Designing a nanobody against a Wzt C-terminal domain-containing protein

The target is a Wzt C-terminal domain-containing protein from unclassified Candidatus Omnitrophota, possibly just one domain of it.

Target sequence: MQVNSAILADFVQENHGKLYITGGGIDTLFANAAPVRHPSLGIAFRLTLSPAELGRTHELEILLVNADGGRIATVKAKIQAERPVQSTGWPVSVPLALNFAQIEFPVFGEYQFELMVNNSSINTIPFRVVQAPTVQRPA

Starting nanobody, numbered sequentially along the chain: EVQLVESGGGLVQTGDSLRLSCAASGSLFRRYPIAWFRQAPGKQRELVARVTVGGSTEYADFAKVRFTISRDTAKQTVYLQMSSLRPEDTAVYYCAVESGLLRYWGQGTQVTVSS

A model of the two together, with the target as the first chain:
């Protein structure tokens, strides 16, 4: 199983096979002080499956880890992608859209989301949480 | 978090009724059909009933007389009301959210029907 695309955003939504991504391409979150409570963070994937993987249940985990490898949050799901009614020869892919509400980051620093399928890491999305700069007047 | 949480399973006797509950996160609940499946020992997982966001229902032949699926929008919960239970209904019952070709499965709840 391979990741065709992966993106971190303010909000994500799946509808009829399309991903709707608001504020995508996040690599940095700014906050005034730690611990940081972030109201909404979305993660979107498009996964490509081999024919042997269709119709079978797969263990999905999305881990939020800190710089030391500590787990801040974990989402677990069992997923299964069905074979399409008509085979086209085109690889089967499925979109996933997940939003995390009220994430707490204990400290500023580097973090990553890690996508695990059947206990194997298949993608990572690094980002950082940094203290917002003090507002300064233009010189 | 994406979560599907089944509850309401247990040990009951032939002829009893039982209501299973499937709680889903609001985004999954409001956007996708939700279905109940069951898996007896040594058998493949099979559809029991499905309800769409709009409230349309579909039942397997074995379920259409004795089982009722319903959706409670206020509680973000889908129910499976099972009546006149028989030993053949013994299985792990799973809630599933269906998004195109993709299903998200819950952990399952055991239903055991004794003679």

All structures and effects described here are predictions from a structural model, plausible but not verified by measurement.

What happens when the first trial makes the edit L102M in the nanobody's CDR3 loop?

Result: The edit is predicted to be deleterious. L102 packs against the target's strand residues I79, A81, V94 and L96, whereas the methionine variant has no reliable pose. This hydrophobic patch may fit branched leucine better than a longer, more flexible chain. The starting design remains the parent sequence.

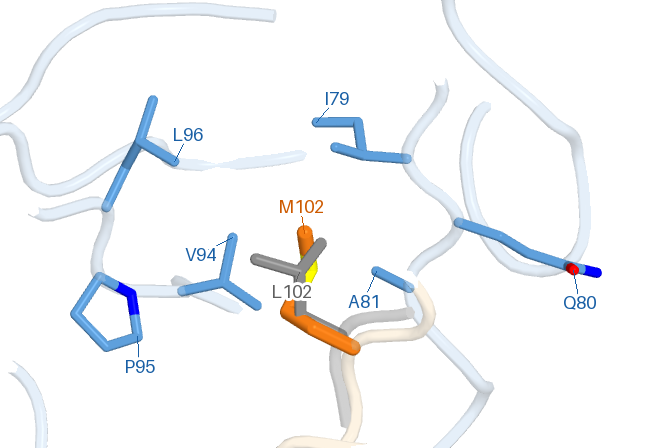
L102M near target I79, A81, V94 and L96, with the old side chain gray, the new one orange and target residues blue. Here and below, any dashes link polar atoms that lie close in one sampled model; the discussion ignores those that don't recur across predictions.

How does the design fare with R103N, one position along?

Result: A much weaker binder is expected. R103 makes a backbone hydrogen bond with target Q80 and a salt bridge with target E82. With asparagine, the model cannot place the binder confidently, perhaps because a short, neutral side chain cannot pair with that negative charge.

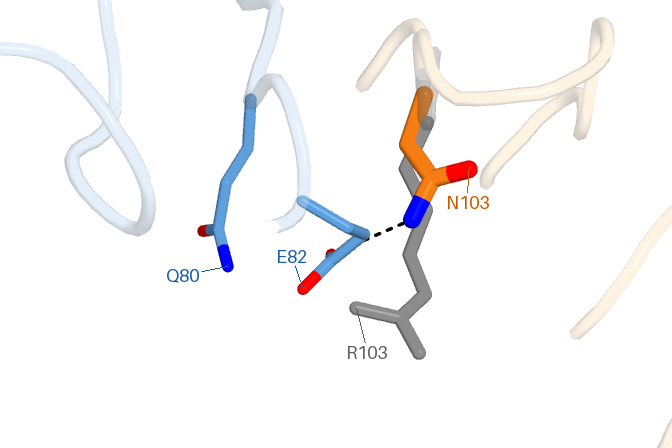
R103N beside target Q80 and E82.

What does S27W do in CDR1?

Result: It is predicted to boost binding. Serine has no consistent target contact, while tryptophan packs against target A97 and L98, probably burying more nonpolar surface. The binder's N-terminal framework also engages: E1 and Q3 form backbone hydrogen bonds with target K76, and Q3 rests against target V75. S27W joins the parent sequence.

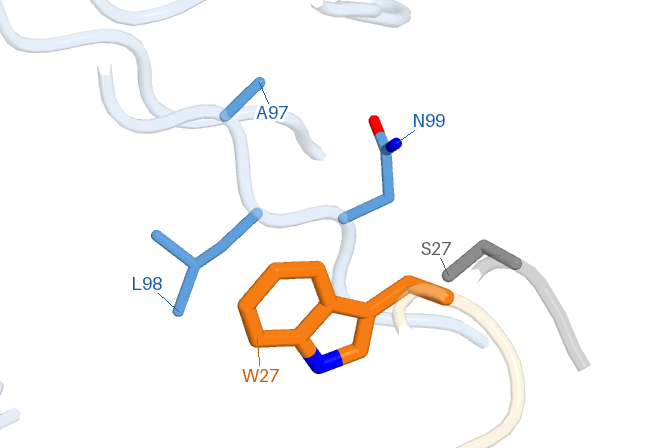
S27W beside target A97, L98 and N99.

Back in CDR3, what is the effect of L102V?

Result: The edit is predicted to be strongly deleterious. Leucine's packing against target I79, V94 and L96 gives way to an uncertain pose. Valine may be too short to fill the patch. Taken with methionine, this suggests that shape matters here as well as hydrophobicity.

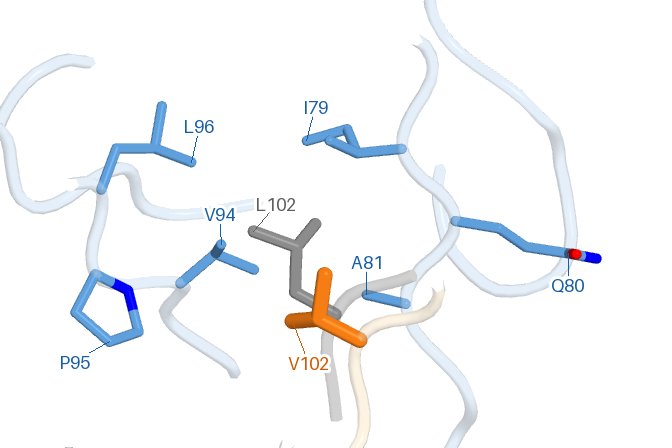
L102V near target I79, A81, V94 and L96.

How does R31N in CDR1 compare with the parent sequence?

Result: This variant is expected to be a weaker binder. Arginine lies against target Q13, but asparagine makes no lasting contact, probably for lack of reach. Binder Y104 gains packing on target L96, yet the hydrogen bonds from binder Q3 to target K76 and binder Y32 to target E14 disappear.

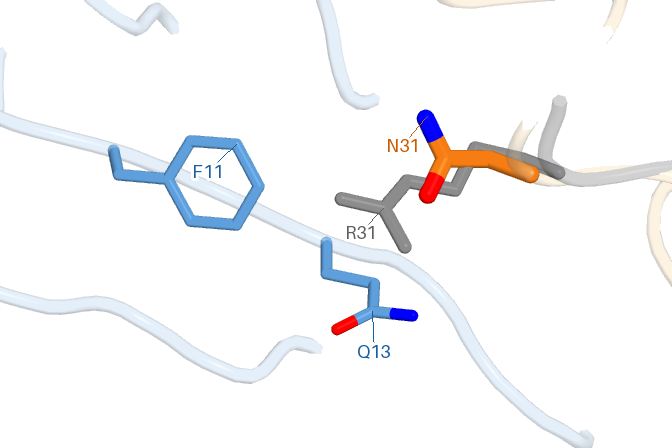
R31N near target F11 and Q13.

What follows from R103K in CDR3?

Result: The edit is predicted to be beneficial. Lysine keeps both the backbone bond to target Q80 and the salt bridge to target E82, and binder V2 gains packing against target K76. Together with the asparagine trial, this points to a need for positive charge, although the local contacts do not explain lysine's advantage over arginine. R103K is carried forward.

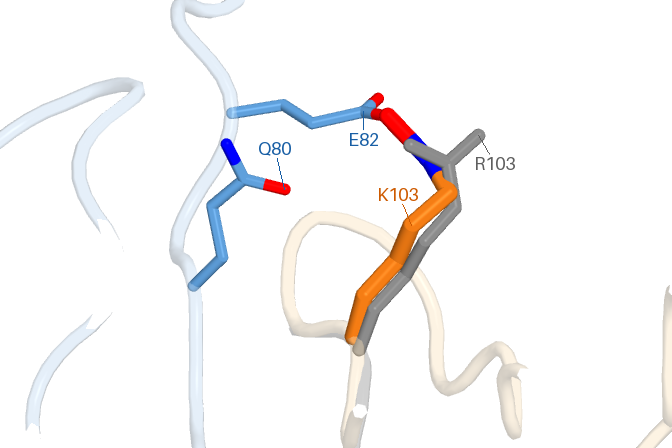
R103K beside target Q80 and E82.

What does the neighboring edit Y104P do?

Result: Predicted binding drops sharply. Tyrosine packs against target I79 and L96, and the proline variant finds no dependable pose. Proline removes the aromatic ring and restricts the backbone between binder K103 and W105, which both hydrogen-bond to a target strand. Either change could be responsible.

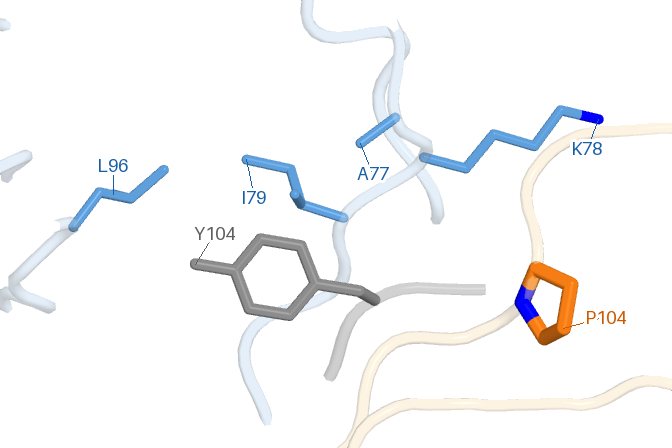
Y104P laid onto the earlier design's pose, near target A77, K78, I79 and L96.

How does Y32R in CDR1 affect the design?

Result: It is predicted to diminish binding. Tyrosine's hydrogen bond to target E14 becomes a salt bridge, but binder V2 loses its packing on target K76, and binder R31 its packing on target Q13. A new charge pair apparently does not make up for disturbed contacts elsewhere.

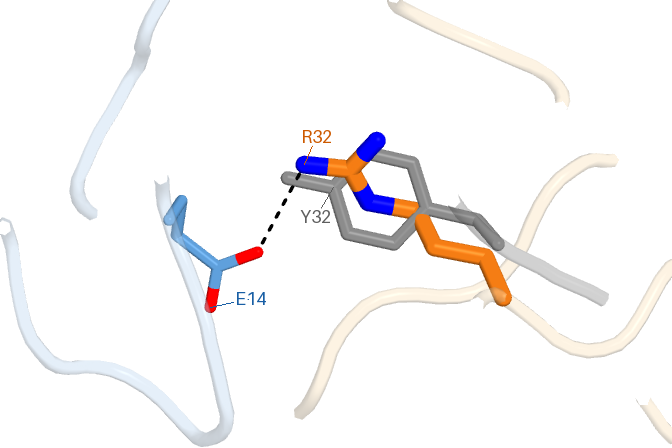
Y32R beside target E14.

What comes of S99A in CDR3?

Result: A stronger binder is expected. In the parent sequence serine only grazes target E14, and alanine has no regular target contact, so the contacts do not explain the gain. Alanine may suit the loop's own conformation. S99A enters the parent sequence.

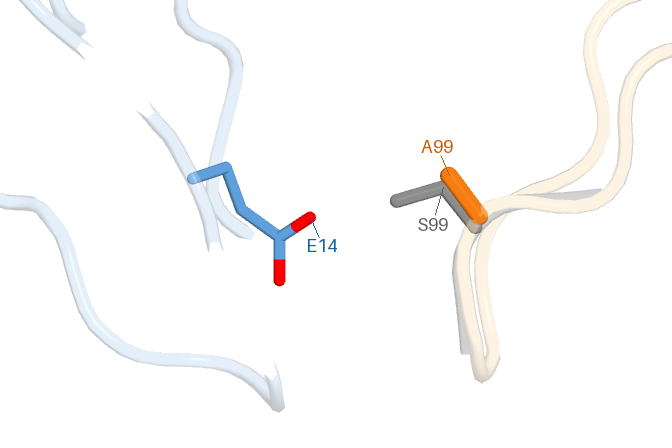
S99A near target E14.

How does the nanobody respond to Y32F?

Result: The edit is predicted to be highly deleterious. Phenylalanine still packs on target E14 but lacks the hydroxyl that hydrogen-bonds to it. Three other contacts go too: binder V2 with target K76, binder R31 with target N15, and binder L101 with target E82. Since arginine also falls short, the site seems to favor a ring and a hydrogen-bond donor together.

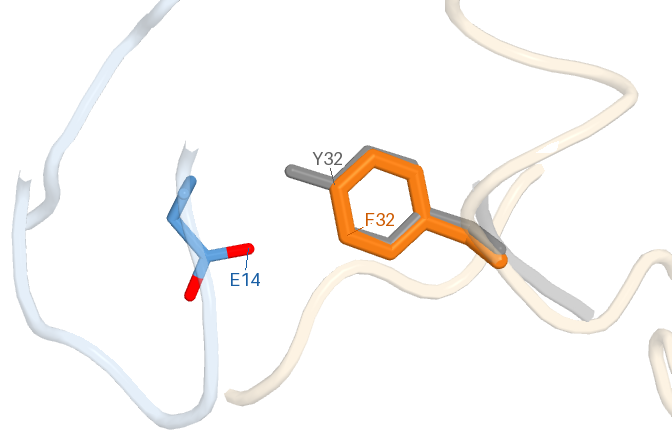
Y32F beside target E14.

What is the effect of L101G in CDR3?

Result: It is predicted to diminish binding greatly. Leucine makes a backbone hydrogen bond with E82 and packs against E82 and P84 in a target loop. Glycine merely brushes target Q80, A81, E82 and V94. Binder Q3 gains contact with target A77, but binder W27, Y32 and Y104 lose packing on target A97, E14 and L96, respectively. Losing the side chain and freeing the backbone probably loosens the wider interface.

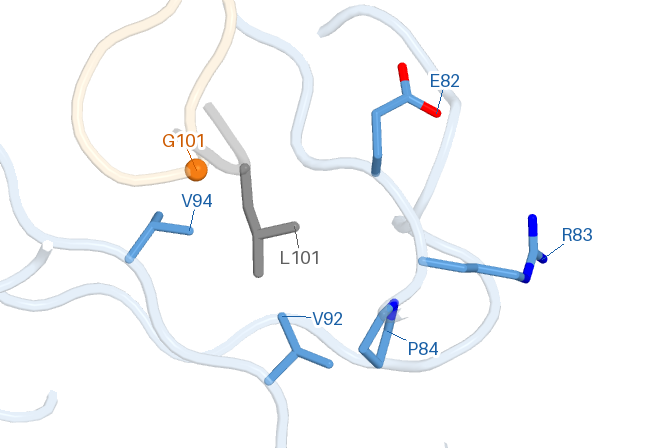
L101G near target E82, R83, P84, V92 and V94.

Returning to CDR1, what does R31S do?

Result: The variant is expected to bind more weakly. Arginine here hydrogen-bonds to target N15 and the backbone of target E14, while serine holds no steady contact. Binder W27 trades its packing on target A97 for a hydrogen bond to that residue's backbone and packing on target F11, and binder V2 leaves target K76. Like asparagine, serine seems too short for this polar site.

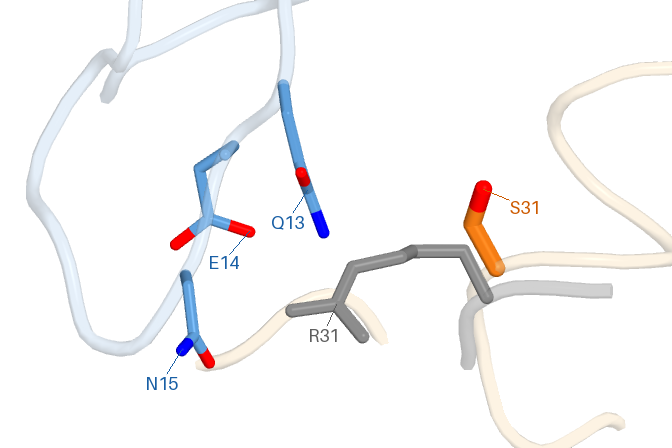
R31S near target Q13, E14 and N15.

How does Y104N fare in CDR3?

Result: A large loss of binding is predicted. Tyrosine covers target I79 and L96, but with asparagine the pose becomes uncertain. Asparagine lacks proline's backbone restriction, so the two trials together suggest that the large ring itself matters on this nonpolar surface.

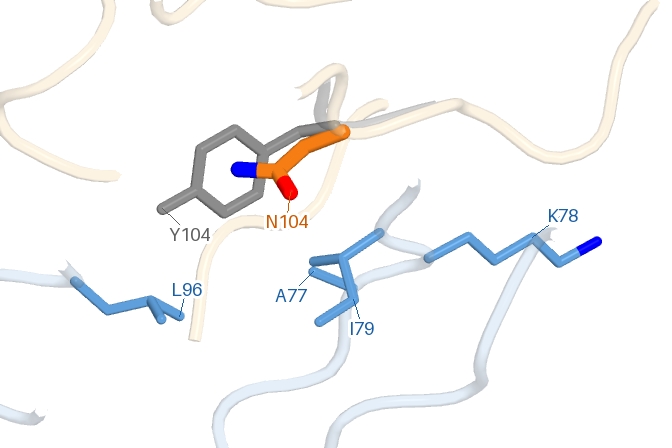
Y104N laid onto the earlier design's pose, near target A77, K78, I79 and L96.

What happens with L101W in the same loop?

Result: This is expected to be a far weaker binder. Leucine's fit against target E82 and P84 is replaced by no trustworthy pose. Tryptophan may be too bulky, which alongside glycine suggests a site suited to a medium-sized side chain.

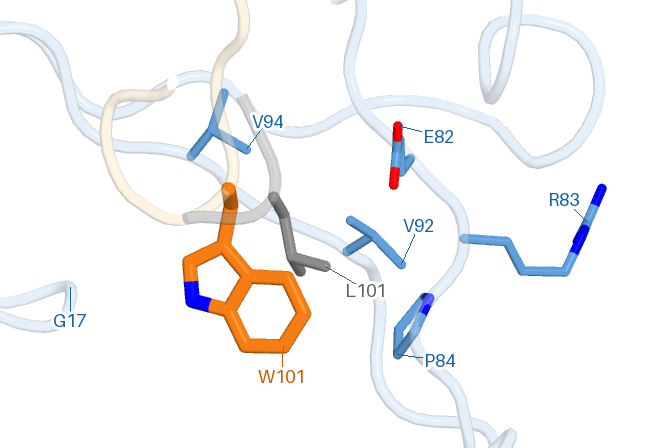
L101W laid onto the earlier design's pose, near target E82, R83, P84, V92 and V94.

What does W27V do in CDR1?

Result: The edit is predicted to be deleterious. Tryptophan packs on target A97 and L98, whereas valine makes no persistent contact, and binder V2 loses its contact with target K76. Like the original serine, valine is probably too small to reach this surface.

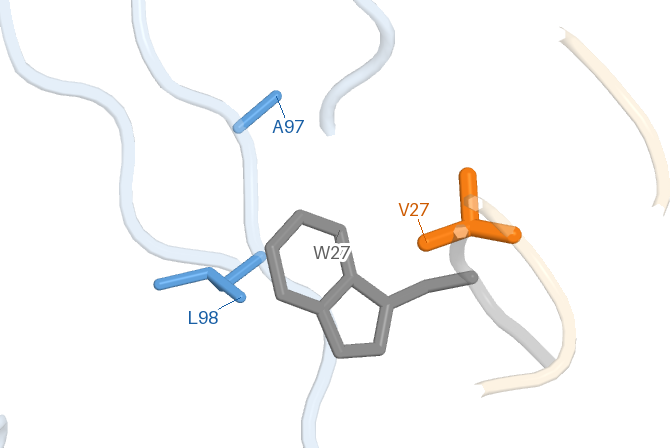
W27V near target A97 and L98.

The best design overall carries S27W, S99A and R103K. It has a confidently modelled interface and is expected to be a much stronger binder than the starting nanobody.

Final sequence: EVQLVESGGGLVQTGDSLRLSCAASGWLFRRYPIAWFRQAPGKQRELVARVTVGGSTEYADFAKVRFTISRDTAKQTVYLQMSSLRPEDTAVYYCAVEAGLLKYWGQGTQVTVSS

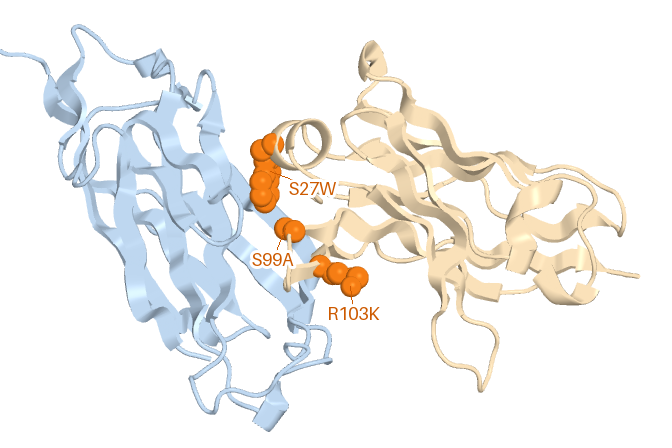
The whole final complex, with the target pale blue, the binder pale orange and the side chains that differ from the start as orange spheres.

The predictions favor a binder that runs its backbone along the target's stretch from T74 to E82. Binder L101, K103 and W105 hydrogen-bond to target E82, Q80 and K78, while binder E1 and Q3 continue the pairing at target T74 and K76. In CDR3, the preferred side chains are leucine at 101 against target P84, and leucine at 102 and tyrosine at 104 over the hydrophobic patch of target I79, V94 and L96. Position 103 does best with a positive charge facing target E82, especially lysine, and position 99 prefers alanine to serine.

In CDR1, the predictions favor a large aromatic at 27 against target A97 and L98, a long hydrogen-bond donor such as arginine at 31 for target E14 and N15, and tyrosine with its hydroxyl at 32 for target E14. They disfavor small side chains at 27 and 31, arginine or phenylalanine at 32, resizing either CDR3 leucine, neutralizing 103, and giving up the ring at 104.